# Tuning a minibinder against MoaE

The target is the molybdenum cofactor biosynthesis protein MoaE, from the TACK group.

Target sequence: MSCLQRPEGDGLRARLVDRISDLDELVEELKKSSEEIGAICIFIGVVRGISSGKRVLRLEYEAHEKLAPEVLAKLLEEAKARHGIIDGAIEHKVGSAGVGELVMCVAVASRHRQEAFRALEELVNAVKHKAPIWKKEVTEEGAYWVEAKPEEAGQGQSNHRR

Starting binder: NKKGKEKMKPTLILEGAPDYIKEYIIPNVEFIKQMKKKYPNAKLTLNVILYVEELSEEFKKFLEEKKKELEKEGIEFKVELKPKKQ

Co-folded model of the target and the binder:
């Protein structure tokens, strides 16, 4: 039915989408899940125009349409258990995305800000490292299937200090 | 590995601790097989990075089964072990 109607309160939203949801609507929907929510943190992935010194023309996302939502949902459940967040959502775009387009949204809602910060960072990294979703970067020099490279794309992930 | 990033072998990376990552290996094996059918000329690699010093014999057998499964499809399967410190 609508996004307001879920079978269980702990099922958490996880979807592959053609277009990232309206953020105002997402925030309002999350706020309704519990009066105890005091913090909402959101990560938005955006297509950069320059990547590794090359002009990006677009990204193309492939995903396992059946299994990717299941993996995303499982990642949300694990984040809830580990960090005690109240609710959350993951949306990932599939298909072609132009420069400046939104391609990923991860939202977490929690009682206090500290668990939201920790859960969000961990969850975003988990999606990038575990979900069966892959991007092809189309540049002026060619098309490349992209995964995190340790020295550049993994700067935040490999930074275990501070 | 002849031309740019498309010239390098495309690699799907799956990374984590063994207890969690095993459940994520299977959907990514299915995914990369789907990708190979869609792009039969692509030289695809699934690289599994595990934060563990040693693998159990059971997990080794599991990984060998997935390696054989993927290599039958012409997909390279790699496993890397990294120390836990994060």
């Amino acid at each position: 039915m609508s996004c307001l109607q879920r079978p269980e309160g702990d099922g958490l939203r996880a979807r592959l989408v053609d277009r990232i949801s309206d953020l105002d609507e997402l925030v309002e929907e999350l706020k309704k899940s519990s009066e105890e929510i005091g913090a909402i943190c959101i990560f938005i992935g955006v297509v950069r125009g320059i990547s590794s010194g090359k002009r990006v023309l677009r990204l193309e996302y492939e995903a396992h349409e059946k299994l990717a939502p299941e993996v995303l949902a499982k990642l949300l459940e694990e984040a809830k258990a580990r960090h005690g967040i109240i609710d959350g959502a993951i949306e990932h775009k599939v298909g072609s995305a132009g420069v400046g387009e939104l391609v990923m949204c991860v939202a977490v809602a929690s009682r206090h800000r500290q668990e939201a910060f920790r859960a969000l960072e961990e969850l975003v990294n988990a999606v990038k490292h575990k979900a069966p979703i892959w991007k092809k970067e189309v540049t002026e020099e060619g098309a490349y299937w992209v995964e995190a490279k340790p020295e550049e794309a993994g700067q935040g992930q490999s930074n275990h200090r501070r | 590995n002849k031309k740019g990033k498309e010239k390098m072998k495309p690699t799907l990376i799956l990374e984590g601790a063994p207890d969690y990552i095993k459940e994520y290996i299977i959907p990514n094996v299915e995914f990369i097989k789907q990708m190979k059918k869609k792009y039969p000329n692509a030289k695809l690699t699934l690289n599994v990075i595990l934060y563990v010093e040693e693998l159990s014999e059971e997990f080794k057998k599991f990984l060998e089964e997935k390696k054989k499964e993927l290599e039958k499809e012409g997909i390279e399967f790699k496993v890397e072990l990294k120390p836990k410190k994060q």

All structures here are computer models, and every binding outcome is a prediction drawn from them, not a measurement.

## F31Y

F31, in the binder's first helix, nestled among the target's E62, A63, H64, P132, I133 and W134. The F31Y variant showed greatly reduced predicted binding and could not be placed reliably on the target. Tyrosine adds only a hydroxyl, so the site may lack room or a hydrogen-bonding partner for it. The starting design remained the current lead.

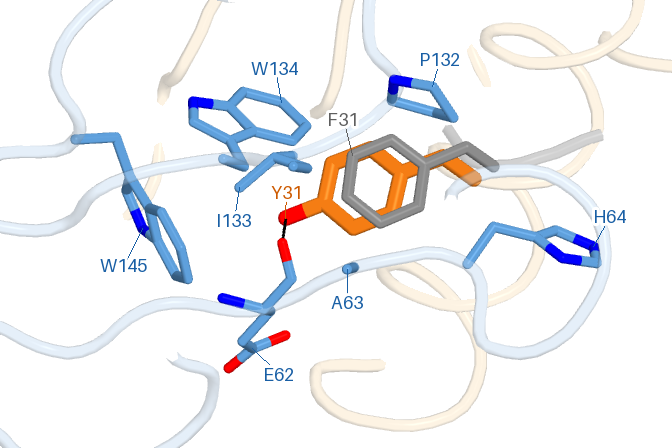
F31Y beside the target's H64, P132 and W134, with the old side chain gray, the new one orange and target residues blue. Only one of the repeated predictions is pictured each time, with dashes for its possible hydrogen bonds; the text goes by what most predictions agree on, which may be fewer bonds.

## T11S and F31Y

T11, on the binder's first strand, grazed the target's W134 and E147. With T11S added to F31Y, the modeled hold on the target was far weaker than the current lead's, and the pose uncertain. F31Y alone had been enough for that, so this said little about serine.

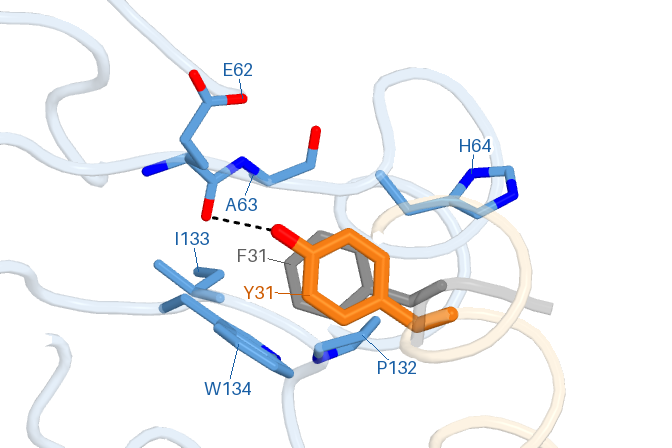
F31Y with the target's E62, H64, P132 and W134.

## Y24F and K85Q

The binder's Y24, also in the first helix, rested against the target's V71, K74, L75 and K130 and hydrogen-bonded to its E78. K85, near the binder's C-terminus, had no lasting contact. Predicted binding after Y24F and K85Q deteriorated.

F24 kept the ring contacts, and the binder's Y20 picked up the target's K130, but the bond to E78 was gone. Since Q85 also stayed clear of the target, the missing hydroxyl was the likelier cause, though it was not tested alone.

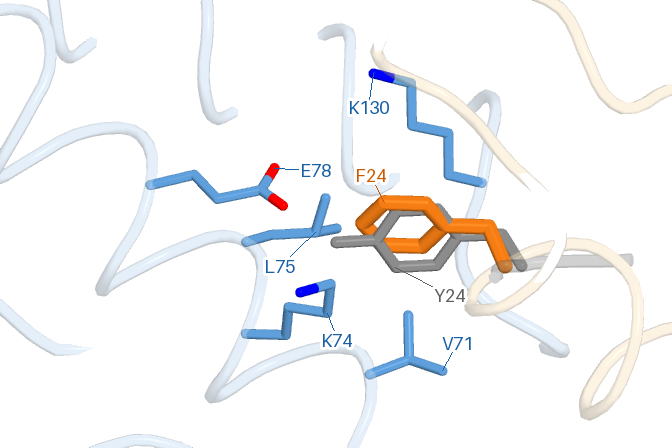
Y24F with the target's V71, K74, L75, E78 and K130.

## M8P and Y20W

The binder's loop residue M8 made no steady contact, while Y20, in the first helix, only brushed the target's R82. Computed binding after M8P and Y20W was much weaker, with no dependable pose. Such sparse contacts did not explain the loss; either a stiffened loop or a bulkier ring might have contributed.

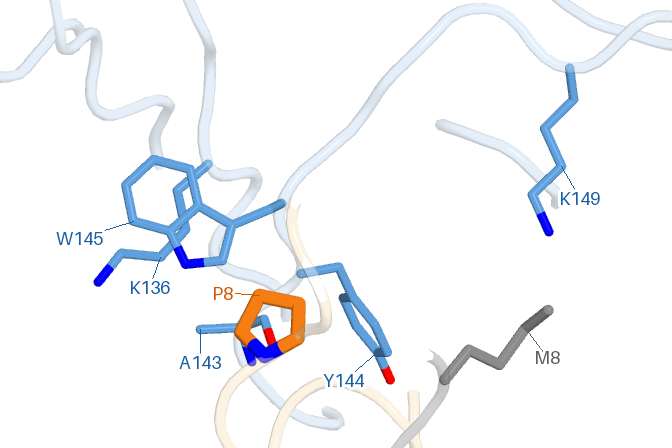
M8P, laid onto the earlier pose, with the target's K136, Y144 and W145.

## Y24A and K85N

Y24A removed both the ring that lay along the target's V71, K74 and L75 and the hydroxyl that reached E78. K85N changed the binder's free tail. The predicted effect was strongly negative, and the model found no convincing placement. Alanine probably left the target's nonpolar patch uncovered.

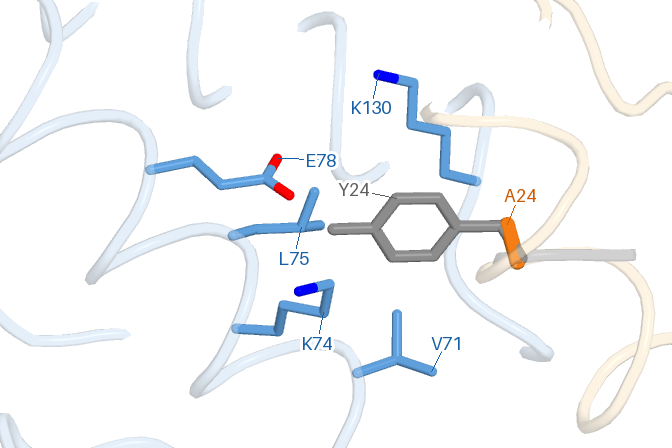
Y24A, laid onto the earlier pose, with the target's V71, K74, L75 and E78.

## I13L and F31I

I13, on the binder's first strand, leaned on the target's E147, while F31 occupied the site by P132 and W134. The I13L and F31I variant sharply reduced predicted binding and left the pose unresolved. Branched isoleucine may be a poor stand-in for a flat ring, although I13L could share the blame.

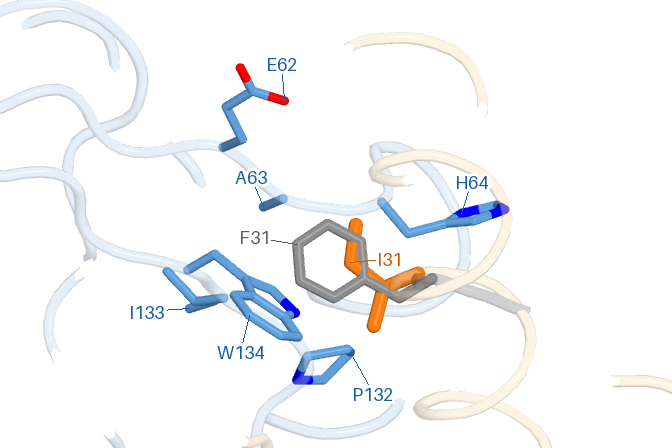
F31I with the target's H64, P132, I133 and W134.

## P10M

P10, in the loop before the binder's first strand, sat against the target's W134 and W145. The P10M variant showed much lower predicted binding. Methionine touched both tryptophans too, so the contacts offered no explanation. Proline's rigid ring may have held the loop in a shape that suited them.

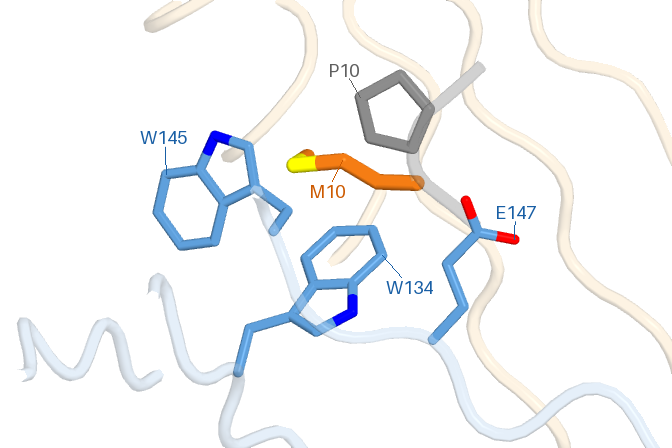
P10M with the target's W134, W145 and E147.

## F31E

F31E put a carboxylate where the binder's ring had met the target's E62, P132 and W134. The modeled hold was far weaker, with no trustworthy pose. Burying a negative charge near E62 would be costly, and this fitted the idea that the site prefers a purely nonpolar ring.

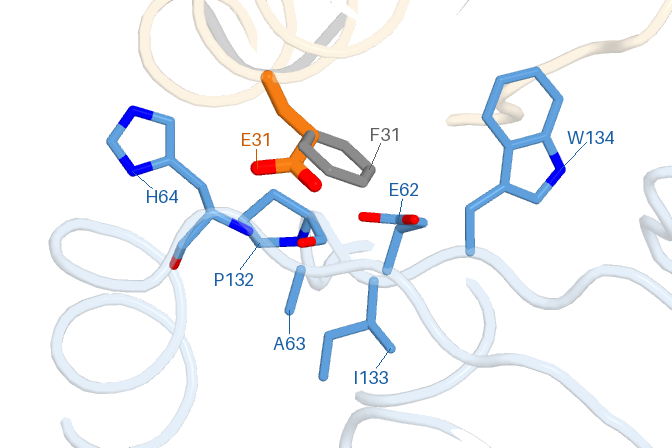
F31E, laid onto the earlier pose, with the target's E62, P132 and W134.

## K85N

The binder's K85, which had no regular partner on the target, was now changed alone. Predicted binding after K85N remained comparable, and asparagine found no partner either. That pointed to Y24A as the source of the earlier pair's large loss. The starting design was still the current lead.

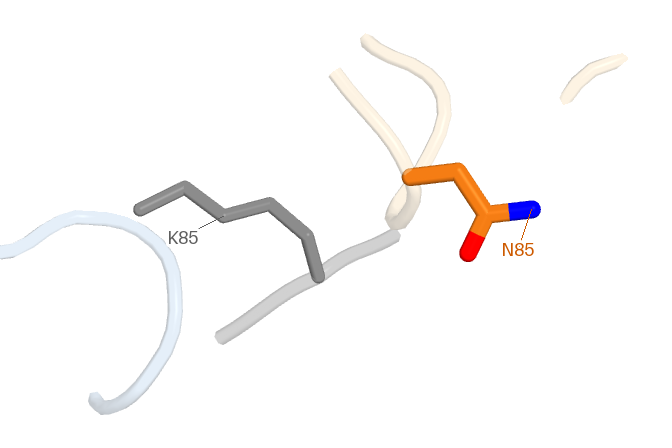
K85N, with the old binder laid onto the new pose and no target residue close enough to draw.

## K82R

K82, on the binder's third strand, made no persistent contact with the target. Computed binding after K82R was stronger, and this variant became the current lead. Arginine made no steady contact either, though the binder's I32 now met the target's W134. Any benefit may have been indirect.

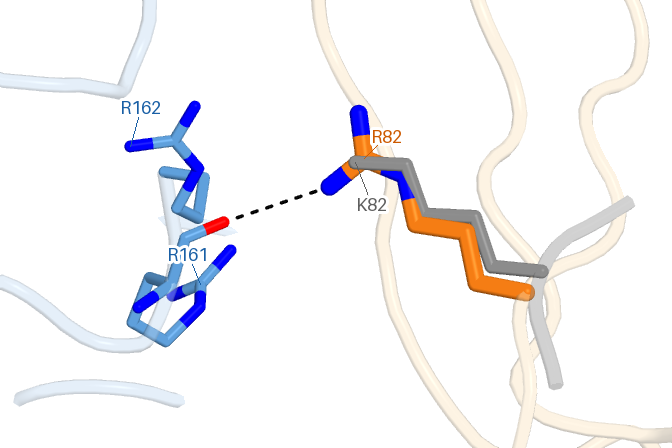
K82R with the target's R161 and R162.

## T11N and F31Y

In the current lead, the binder's T11 lay against the target's E147, and F31 still sat by P132 and W134. The predicted effect of T11N with F31Y was heavily negative, and the placement unreliable. Every variant with Y31 had fared this way, so T11N could not be judged separately.

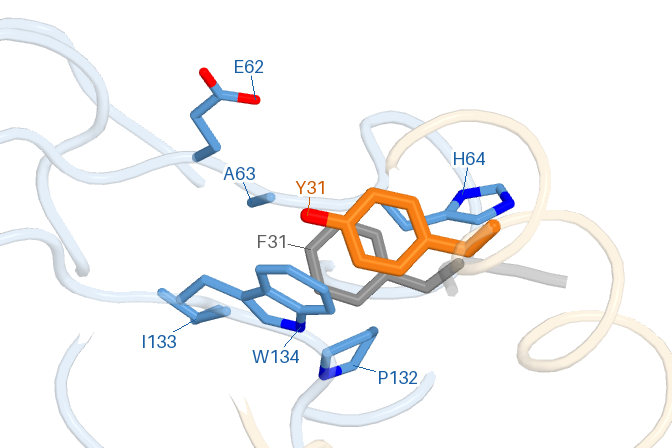
F31Y with the target's A63, H64, P132 and W134.

## Y24E and F31M

These substitutions replaced the binder's rings at the target's V71, L75 and E78 (Y24) and at its P132 and W134 (F31). Relative to the current lead, the variant cut predicted binding severely and had no credible pose. Glutamate could repel E78, and flexible methionine may not fill a ring's space, but the two effects were inseparable.

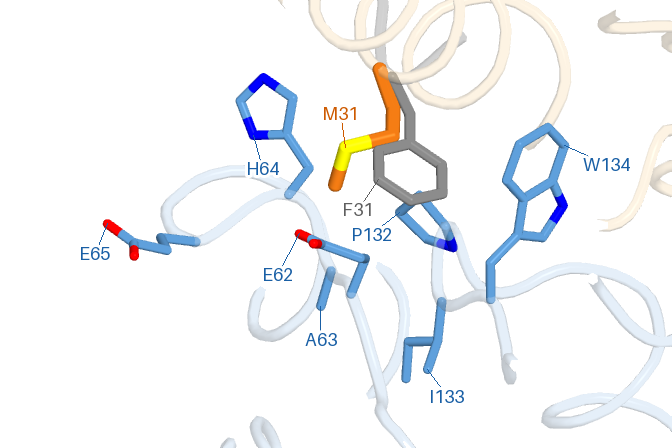
F31M, laid onto the earlier pose, with the target's H64, P132 and W134.

## T11H and P27L

The binder's T11 touched the target's E147, and P27, in the first helix, touched L67 and V71. The T11H and P27L variant showed reduced predicted binding.

H11 met the target's K149 instead, and L27 kept only L67. The binder's Y24 lost its hydrogen bond to the target's E78, which Y20 took over, while the binder's E6 gained bonds to the target's K136 and W145. The helix may have settled less favorably, though neither substitution was isolated.

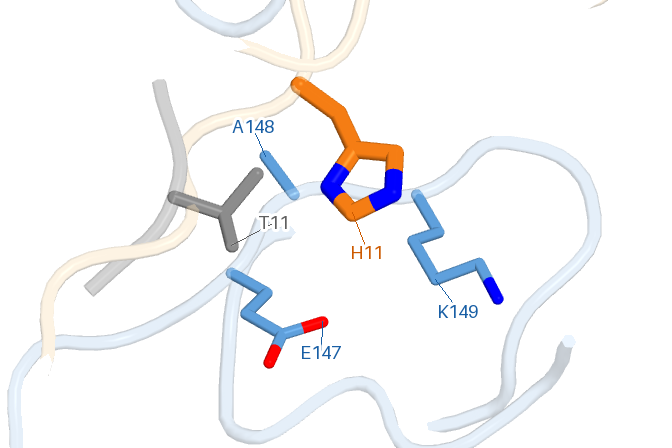
T11H, with the old binder laid onto the new pose, beside the target's E147, A148 and K149.

## K7N and A42M

Neither K7 nor A42, both in binder loops, had a stable contact. With K7N and A42M, the modeled hold was stronger, and both were carried into the current lead.

N7 stayed free, but M42 reached the target's W145. The binder's E15, Q34 and Y39 gained packing with the target's P150, H64 and E62, respectively, while its I32 left W134. Methionine against an indole ring is a plausible gain, although the credit belonged to the pair.

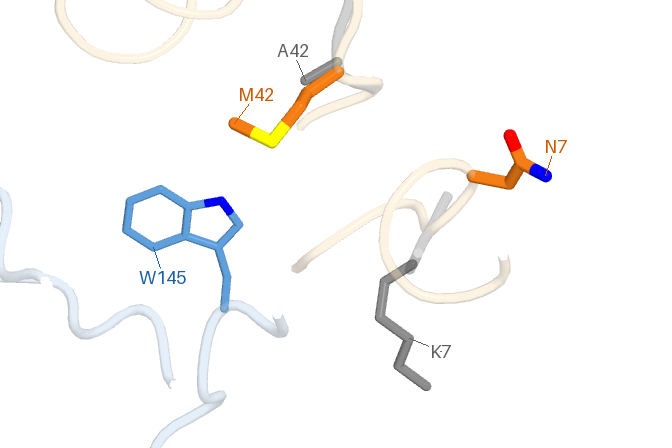
K7N and A42M, with the old binder laid onto the new pose, and the target's W145.

## E23D and P83S

E23, in the binder's first helix, formed a salt bridge with the target's K74 but lay near its like-charged E78. The binder's P83 had no steady partner. Predicted binding after E23D and P83S was little changed, so the current lead stood.

S83 stayed free, and the binder's K3 and K5 gained contacts with the target's E140 and A143. D23 kept the salt bridge and avoided E78, suggesting that either acid could serve.

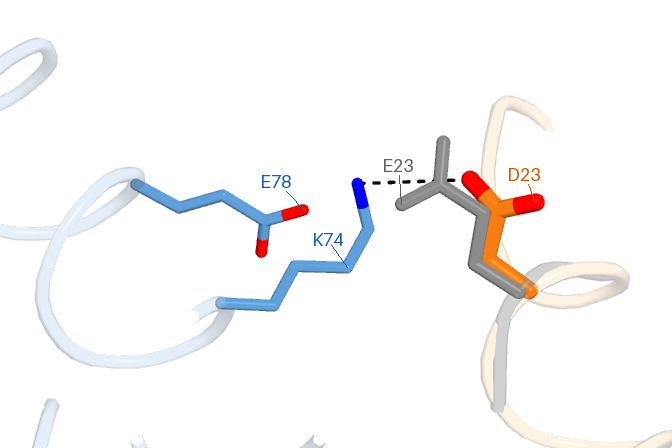
E23D with the target's K74 and E78.

## M35R and R82K

M35, in the binder's first helix, lay against the target's E62, W134 and W145, while the binder's R82 skimmed the target's A153. Computed binding after M35R and R82K was weaker.

R35 formed a salt bridge with E62 and kept W134 but lost W145. The binder's L12 also left W134, and its Q34 lost a hydrogen bond to the target's A63 backbone. Charge may be a poor trade for nonpolar packing here, but R82K, which left no steady contact, also undid an earlier gain.

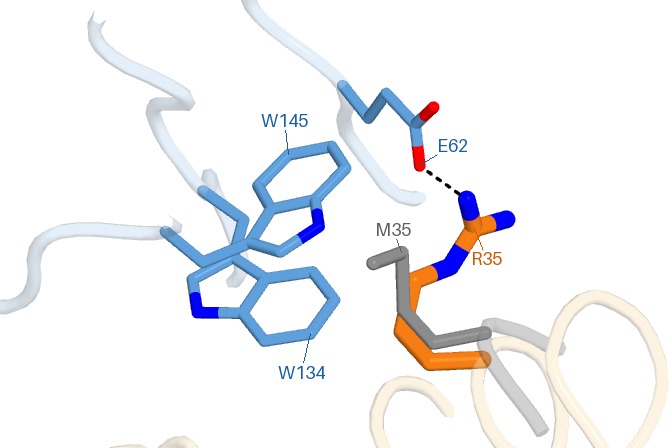
M35R with the target's E62, W134 and W145.

## I13S and L14I

On the binder's first strand, I13 now only grazed the target's H129, E147 and A148, while L14 rested on K130. The predicted effect of I13S with L14I was positive, making this the current lead.

S13 remained peripheral, and I14 lay against H129. The binder's R82 reached the target's E151, although its E80 also approached that like charge and its E15 left the target's P150. Strand-favoring isoleucine may have seated this edge better, but the substitutions were only tested together.

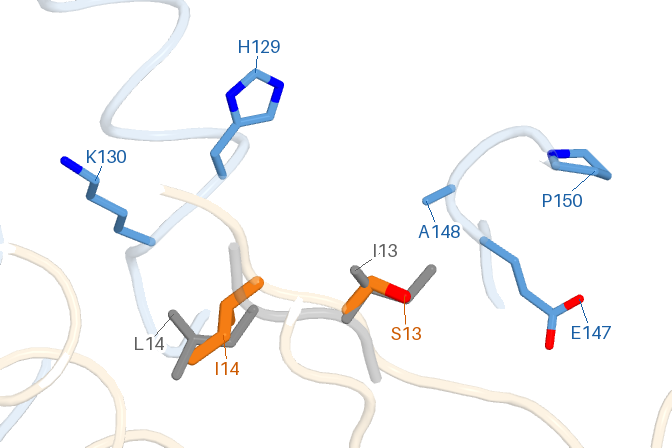
L14I and I13S with the target's H129, K130, E147 and A148.

## K5Q

K5, in the binder's N-terminal loop, made backbone hydrogen bonds with the target's E141 and A143. K5Q did essentially nothing to predicted binding and was not kept. Q5 merely brushed the target's G142 and A143, and the binder's E80 no longer sat near the target's E151. Either those bonds mattered little or the changes offset each other.

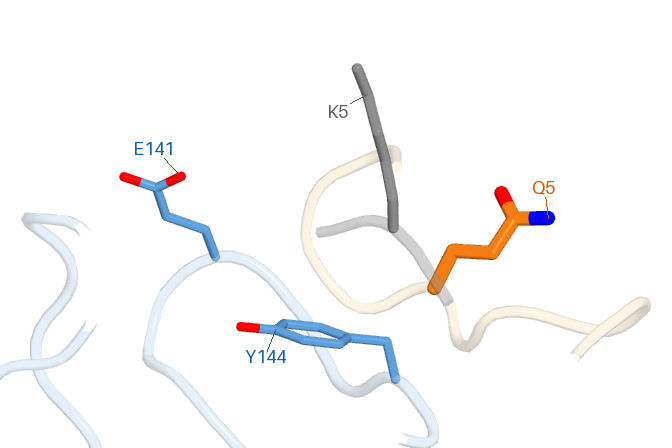
K5Q with the target's E141 and Y144.

## The final design and what MoaE favors

The best design carried K7N, I13S, L14I, A42M and K82R. It was predicted to bind far better than the start, with a confidently modeled interface.

Final binder: NKKGKENMKPTLSIEGAPDYIKEYIIPNVEFIKQMKKKYPNMKLTLNVILYVEELSEEFKKFLEEKKKELEKEGIEFKVELRPKKQ

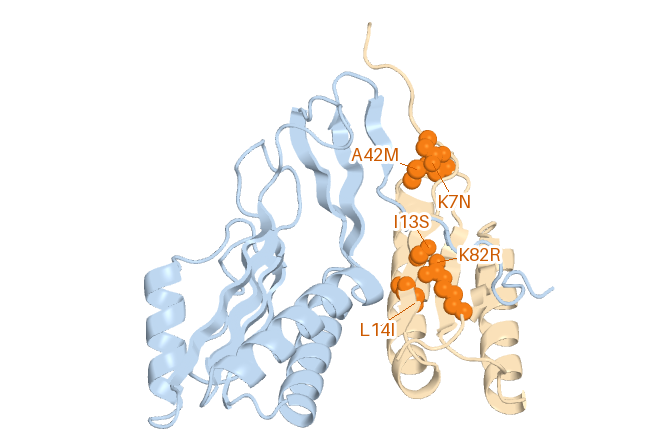
The final complex, with the target pale blue, the binder pale orange and side chains that differ from the start as orange spheres.

The predictions favor two aromatic anchors on the binder's first helix: phenylalanine at 31, by the target's H64, P132 and W134, and tyrosine at 24, covering V71 and L75 while bonding to E78. An acid at binder position 23 suits the target's K74.

Around the target's W134 and W145, the models favor nonpolar binder side chains, notably P10, M35 and M42. They also prefer arginine at binder position 82, and S13 with I14 near the target's H129. The support for M35, M42, S13 and I14 came only from paired substitutions.

The changes to avoid, by these predictions, are a hydroxyl or charge at binder position 31, loss of the ring at 24 and methionine in place of P10. Aliphatic residues at 31, phenylalanine at 24, leucine at 27 and arginine at 35 also look risky, though none was tested alone.